Side chains at the interface between a minibinder and fish thrombopoietin

The starting design is a 69-residue minibinder that lays two helices against its target, thrombopoietin from a teleost fish. All the structures and outcomes described here come from computer prediction, and none has been measured in a laboratory.

Target sequence: MALSRLLLLCMVASEVWNAETRPIDFVCDRESRRDMNTVAEMAAALADCDALKMLPSPIQLPCIKVHKASWERKSAQEKKGDIAATLRALSRSVSVVKTLSQPGCAATLLERLEHTVNNYLHIITHLDIRGSVESPLFSSTAESTHSLSTVLWTFSRLITGKMEWLMADLTHGCP

Starting design: LRMEIALLEFFKQFSRDMKAHLEEQAPYKHISKEAQERYDLLLAIYELFEEELAIFDRMVQREIARALN

Much of the interface is hydrophobic and follows the target's N-terminal helix. From the binder's first helix, L7, F11, F14 and M18 cover target residues between L3 and W17. From its second, L41, L42, I45, L48, F49, I55 and F56 cover the stretch from A2 to V16, while binder E52 forms a salt bridge with target R5.

Further along, the contacts become more polar. Binder H21, Q25 and R38 make hydrogen bonds where the target helix gives way to a loop, between W17 and T21. Binder P27, Y28 and I31 reach beyond this to target residues including P23, F26, S32, H122 and I123. Each design below is made from the best one so far, called the baseline, and is compared with it.

The binder bearing D17->W is predicted to perform like the baseline, here the starting design. Position 17, in the binder's first helix, lies against the target's W17 whether it holds aspartate or tryptophan. Binder P27 gains contact with target I123, but binder F14 and M18 lose touch with target W17. The larger ring seems to redistribute contact without adding much, and D17 is kept.

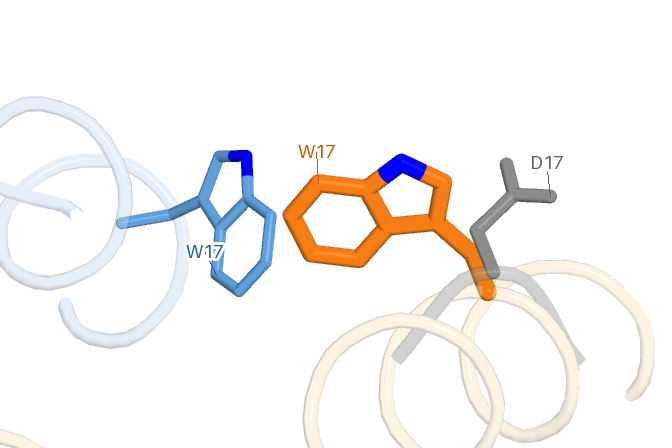
Binder D17->W beside target W17, with the old side chain in gray, the new one in orange and target residues in blue. These views use one predicted model apiece and draw its polar contacts as dashes; the text counts only contacts that most of the models share.

Carrying L42->F, the binder is predicted to bind better than the baseline. Leucine at this position in the second helix rests on target A13 and V16. Phenylalanine keeps those contacts and also reaches target W17. An alanine leaves room above a helix surface, and the larger, flat ring plausibly fills that room while meeting the tryptophan. F42 becomes part of the baseline.

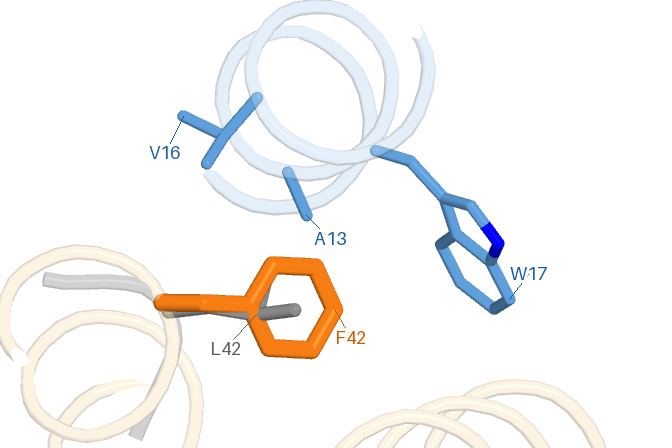
Binder L42->F with target A13, V16 and W17.

The R38->H variant is expected to bind the target less well. R38, in the binder's second helix, lies against target A19 and hydrogen-bonds to its backbone and to target T21. Histidine makes neither bond and rests against target E20 instead. Binder Q25 and Y28 also lose their hold on T21, although binder I45 gains contact with target V16. Arginine's length and hydrogen-bond donors appear to help organize this region, so R38 stays.

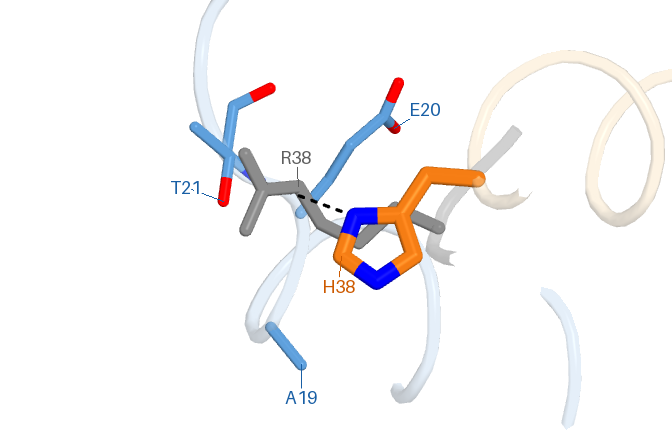
Binder R38->H with target A19, E20 and T21.

F14->L is worth a look, because it weakens predicted binding. F14, in the binder's first helix, spans target C10 and A13, whereas leucine reaches only C10. Binder M18 also loses contact with target A13, and binder Y28 with target R22. Leucine is still hydrophobic, so the likely problem is its size and shape, which leave the small target side chains less well covered. The baseline keeps F14.

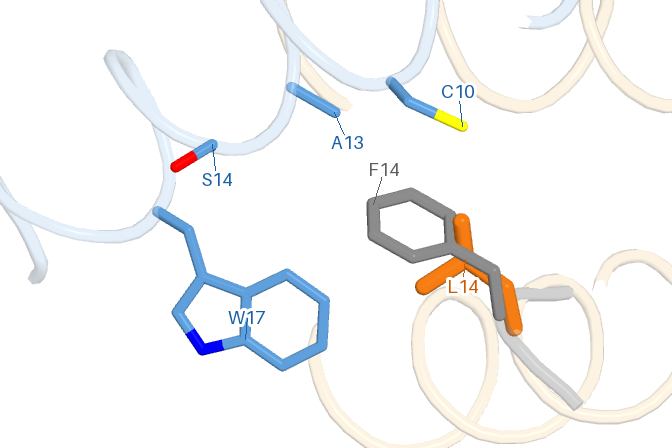
Binder F14->L with target C10, A13, S14 and W17.

The binder bearing S32->Q underperforms the baseline in the prediction. The binder's S32 sits in the loop after its first helix and only grazes the target's own S32. With glutamine there, the binder cannot be placed on the target with confidence. The longer side chain may be hard to accommodate, but so faint an original contact does not explain the result. The substitution is dropped.

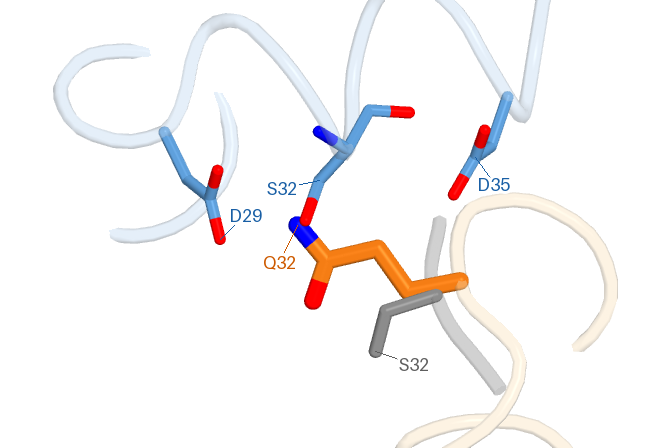
Binder S32->Q, with the variant laid onto the earlier design's pose, near target D29, S32 and D35.

Carrying Y28->T, the binder is modelled as binding worse than the baseline. Y28, late in the first helix, bridges two parts of the target, touching T21, R22 and P23 on one side and H122 and I123 on the other. Threonine makes no consistent contact. Binder H21 and Q25 also come away from target E20, and Q25 loses its hydrogen bond to the backbone of target T21. The broad ring seems to anchor its neighbors as well as itself, and Y28 is retained.

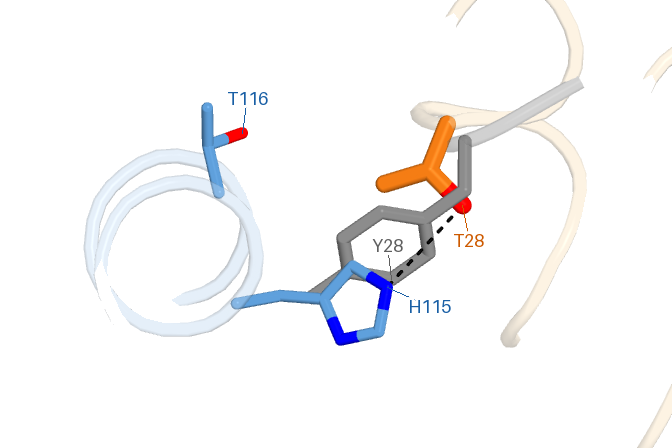
Binder Y28->T, with the old binder laid onto the new pose, and target H115 and T116.

The Q25->N variant has a lower predicted affinity for the target. Q25, in the binder's first helix, lies along target E20 and T21 and hydrogen-bonds to the T21 backbone. Asparagine carries the same amide on a side chain one carbon shorter, and it scarcely reaches T21. Binder Y28 meanwhile exchanges target R22 for M36 and N119. The amide apparently needs the full length of glutamine to meet its partner, so Q25 remains.

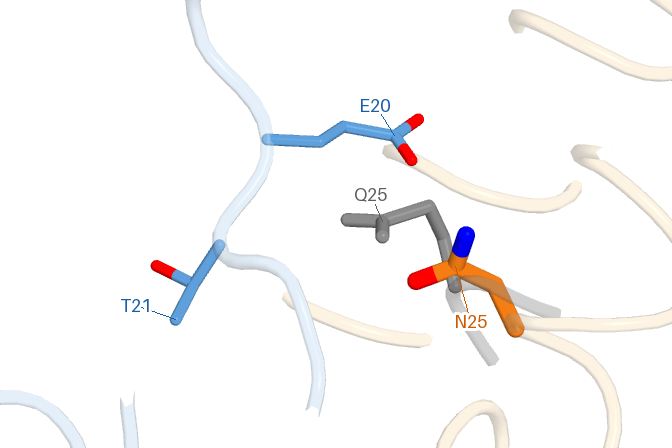
Binder Q25->N with target E20 and T21.

P27->A is of interest because it leaves predicted binding about where it was. Proline and alanine at this first-helix position both touch target N119 and H122. With alanine, binder I31 gains contact with target I123 and binder A35 with target T21, to no clear benefit. The proline ring therefore seems dispensable, but the baseline keeps it.

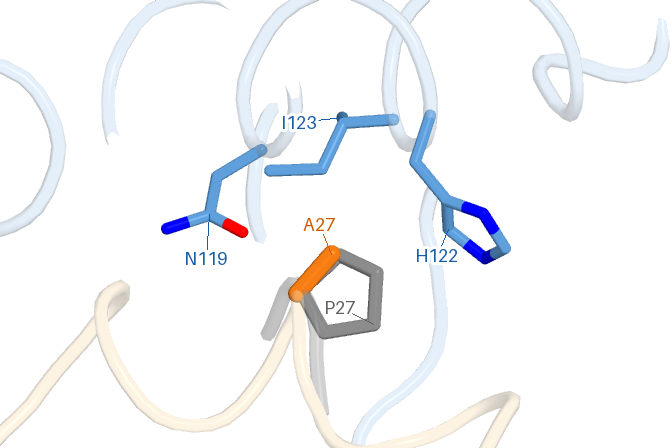
Binder P27->A with target N119, H122 and I123.

The binder bearing I31->M is predicted to outperform the baseline. I31, at the end of the first helix, touches target F26 and S32 and hydrogen-bonds to the latter through the backbone. Methionine preserves all of this and extends to target D25. Its longer, unbranched side chain can probably follow the surface more closely than isoleucine does. M31 joins F42 in the baseline.

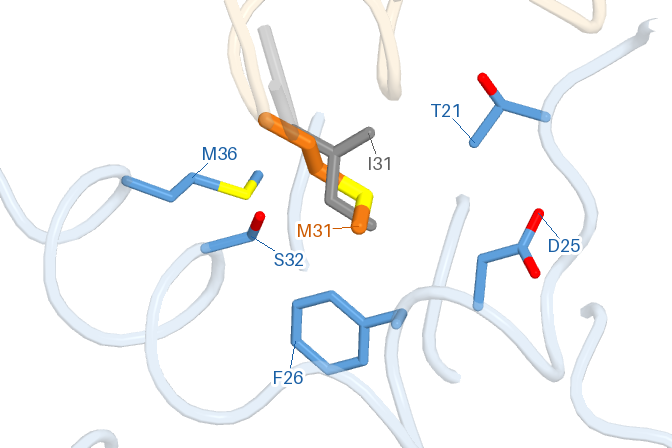
Binder I31->M with target T21, D25, F26, S32 and M36.

Carrying R38->W, the binder is expected to bind far worse than the baseline. Tryptophan gives up the arginine's hydrogen bonds to target A19 and T21. It bonds instead to the backbone of target V16 and lies against V16 and E20. Other contacts appear, including a hydrogen bond from binder H21 to target E20, but binder Q25 loses its grip on target T21. As with histidine, new contacts do not seem to make up for a loosened hold on T21. R38 is kept.

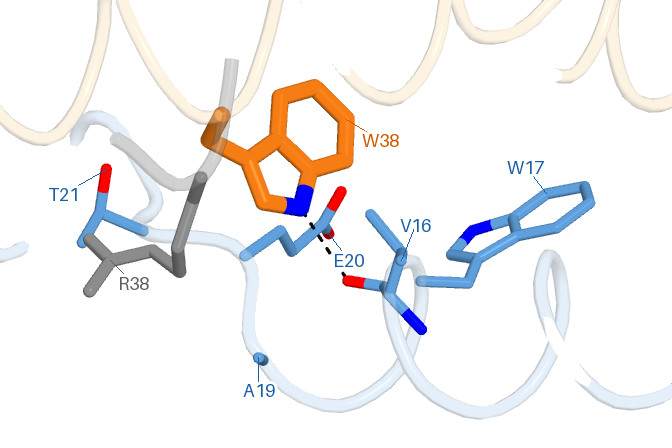
Binder R38->W with target V16, W17, A19, E20 and T21.

The R38->H variant, now made on the baseline containing M31, binds the target far worse in the prediction. Histidine again forms neither of the arginine's hydrogen bonds, and this time only brushes target V16 and A19. Binder Q25 and Y28 lose close contact with target T21, and binder P27 with target N119. Gains at binder H21 and I45 do not compensate. The repeated loss around T21 supports the idea that R38 steadies this region, and the baseline is unchanged.

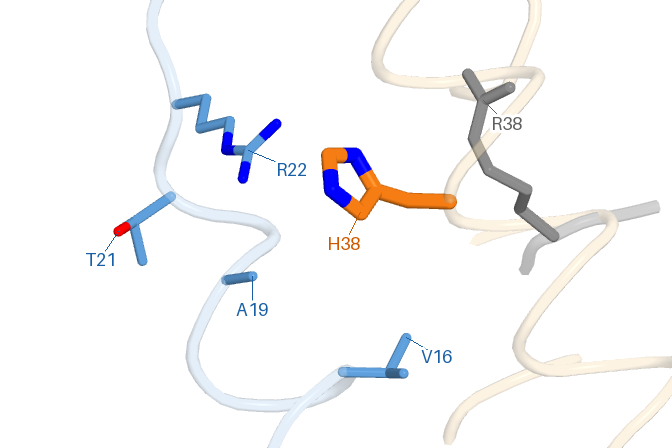
Binder R38->H with target V16, A19, T21 and R22.

F10->L deserves attention because it greatly impairs predicted binding. F10, in the binder's first helix, makes only marginal contact with target C10, yet the leucine variant has no dependable position on the target. The interface contacts do not account for this. The ring may support the binder's own fold or neighboring side chains, though that is conjecture. F10 stays.

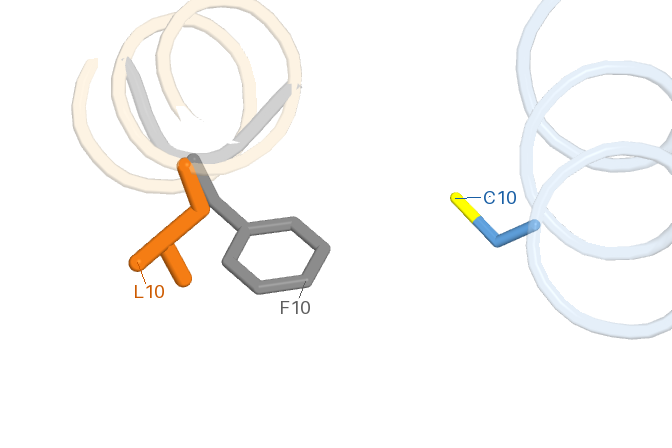
Binder F10->L, with the variant laid onto the earlier design's pose, beside target C10.

The binder bearing F56->M is predicted to fall far short of the baseline. F56, in the second helix, covers target L3 and L6 near one end of the interface. With methionine, the placement of the whole binder becomes uncertain. A rigid aromatic face probably suits these leucines better than a narrow, flexible chain, even one that is also hydrophobic. F56 is retained.

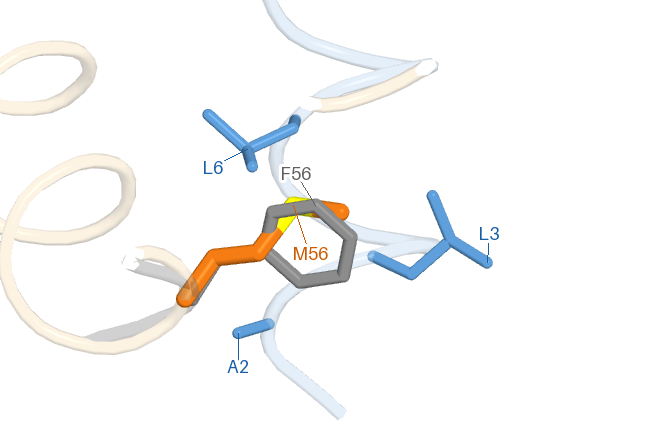
Binder F56->M, with the variant laid onto the earlier design's pose, and target A2, L3 and L6.

Carrying E52->W, the binder has much weaker predicted binding than the baseline. E52, in the second helix, lies against target R5 and L6 and pairs its negative charge with the arginine. The tryptophan variant yields no trustworthy arrangement of the complex. Loss of the salt bridge and added bulk are both plausible causes, and this design cannot separate them. The baseline keeps E52.

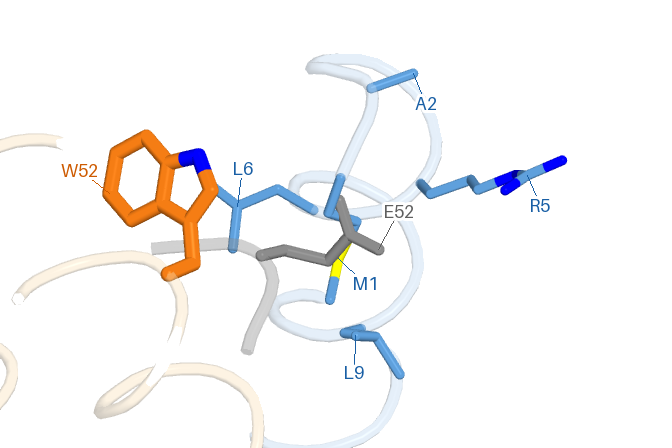
Binder E52->W with target M1, A2, R5, L6 and L9.

The E24->N variant is computed to bind the target far worse. E24, in the binder's first helix, makes backbone and side-chain hydrogen bonds with target H122, although it also sits near the like charge of target E20. With asparagine the binder shifts, and position 24 merely skims target H115. Binder H21 loses contact with target E20, and binder Q25 with target T21. Removing a possible repulsion thus brings no net benefit, and E24 is kept.

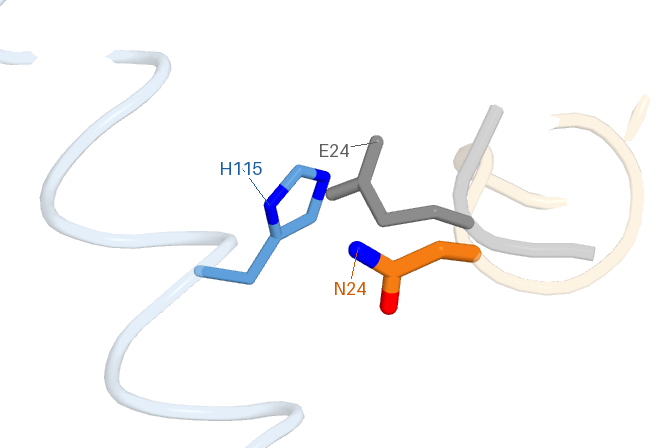
Binder E24->N, with the old binder laid onto the new pose, and target H115.

E24->D is worth examining because it improves predicted binding. Aspartate remains near target E20 and, in this model, lacks the hydrogen bonds that glutamate makes with target H122, so the contacts do not explain the gain. The comparison with asparagine is more informative. The two are almost the same size, which suggests that the negative charge matters and that a shorter side chain helps when that charge is kept. D24 enters the baseline.

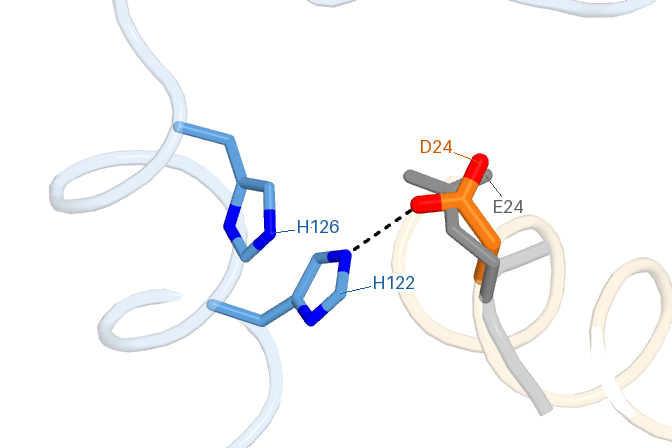
Binder E24->D with target H122 and H126.

The binder bearing S32->N is expected to outperform the baseline. Where the serine in the binder's loop only grazes target S32, asparagine forms a hydrogen bond with it. Binder D24 also gains a backbone hydrogen bond with target H122. Asparagine may have just the reach needed, with serine too short and glutamine too long, although glutamine was tried on an earlier baseline. N32 is carried forward.

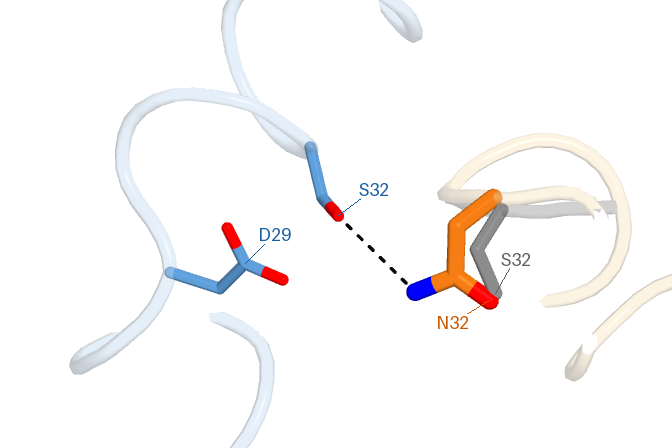
Binder S32->N with target D29 and S32.

Carrying F49->H, the binder is predicted to bind far worse than the baseline. F49, in the second helix, sits on a nonpolar patch formed by target L6, L9 and C10. The histidine variant finds no reliable placement. Its ring is smaller and polar, and burying its nitrogens without hydrogen-bond partners would probably be costly. F49 stays.

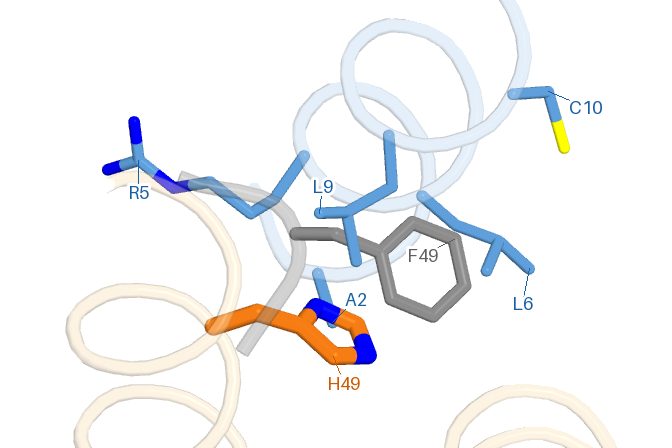
Binder F49->H with target A2, R5, L6, L9 and C10.

The best design overall is the baseline with E24->D + I31->M + S32->N + L42->F. It is predicted to bind far better than the starting design, and its interface is modelled with confidence. In this complex, binder D24 makes both backbone and side-chain hydrogen bonds with target H122.

Final design: LRMEIALLEFFKQFSRDMKAHLEDQAPYKHMNKEAQERYDLFLAIYELFEEELAIFDRMVQREIARALN

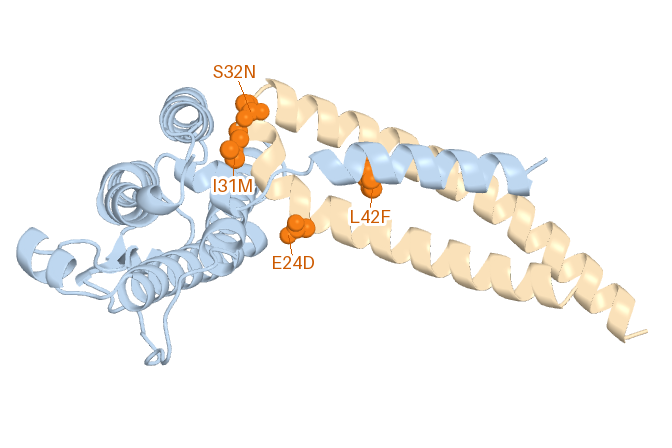
The whole final complex, with the target in pale blue, the binder in pale orange and the side chains that differ from the start as orange spheres.

For this target, the predictions favor broad hydrophobic cover of the N-terminal helix from L3 to W17. Phenylalanine suits binder positions 14, 42, 49 and 56, and also position 10 despite its slight contact. Glutamate at binder position 52 complements target R5. Around target A19 to P23, the models prefer side chains with reach: arginine at binder position 38 and glutamine at 25 for hydrogen bonds, and tyrosine at 28 to bridge across to target I123.

At the far end of the site, they favor aspartate at binder position 24 near target H122, methionine at 31 against target F26, and asparagine at 32 opposite target S32. Binder positions 17 and 27 tolerate the substitutions tried. The changes that the predictions disfavor are replacing the phenylalanines with smaller, more flexible or polar residues, shortening Q25 or Y28, putting a ring in place of R38 or E52, removing the charge at position 24, and lengthening position 32 to glutamine.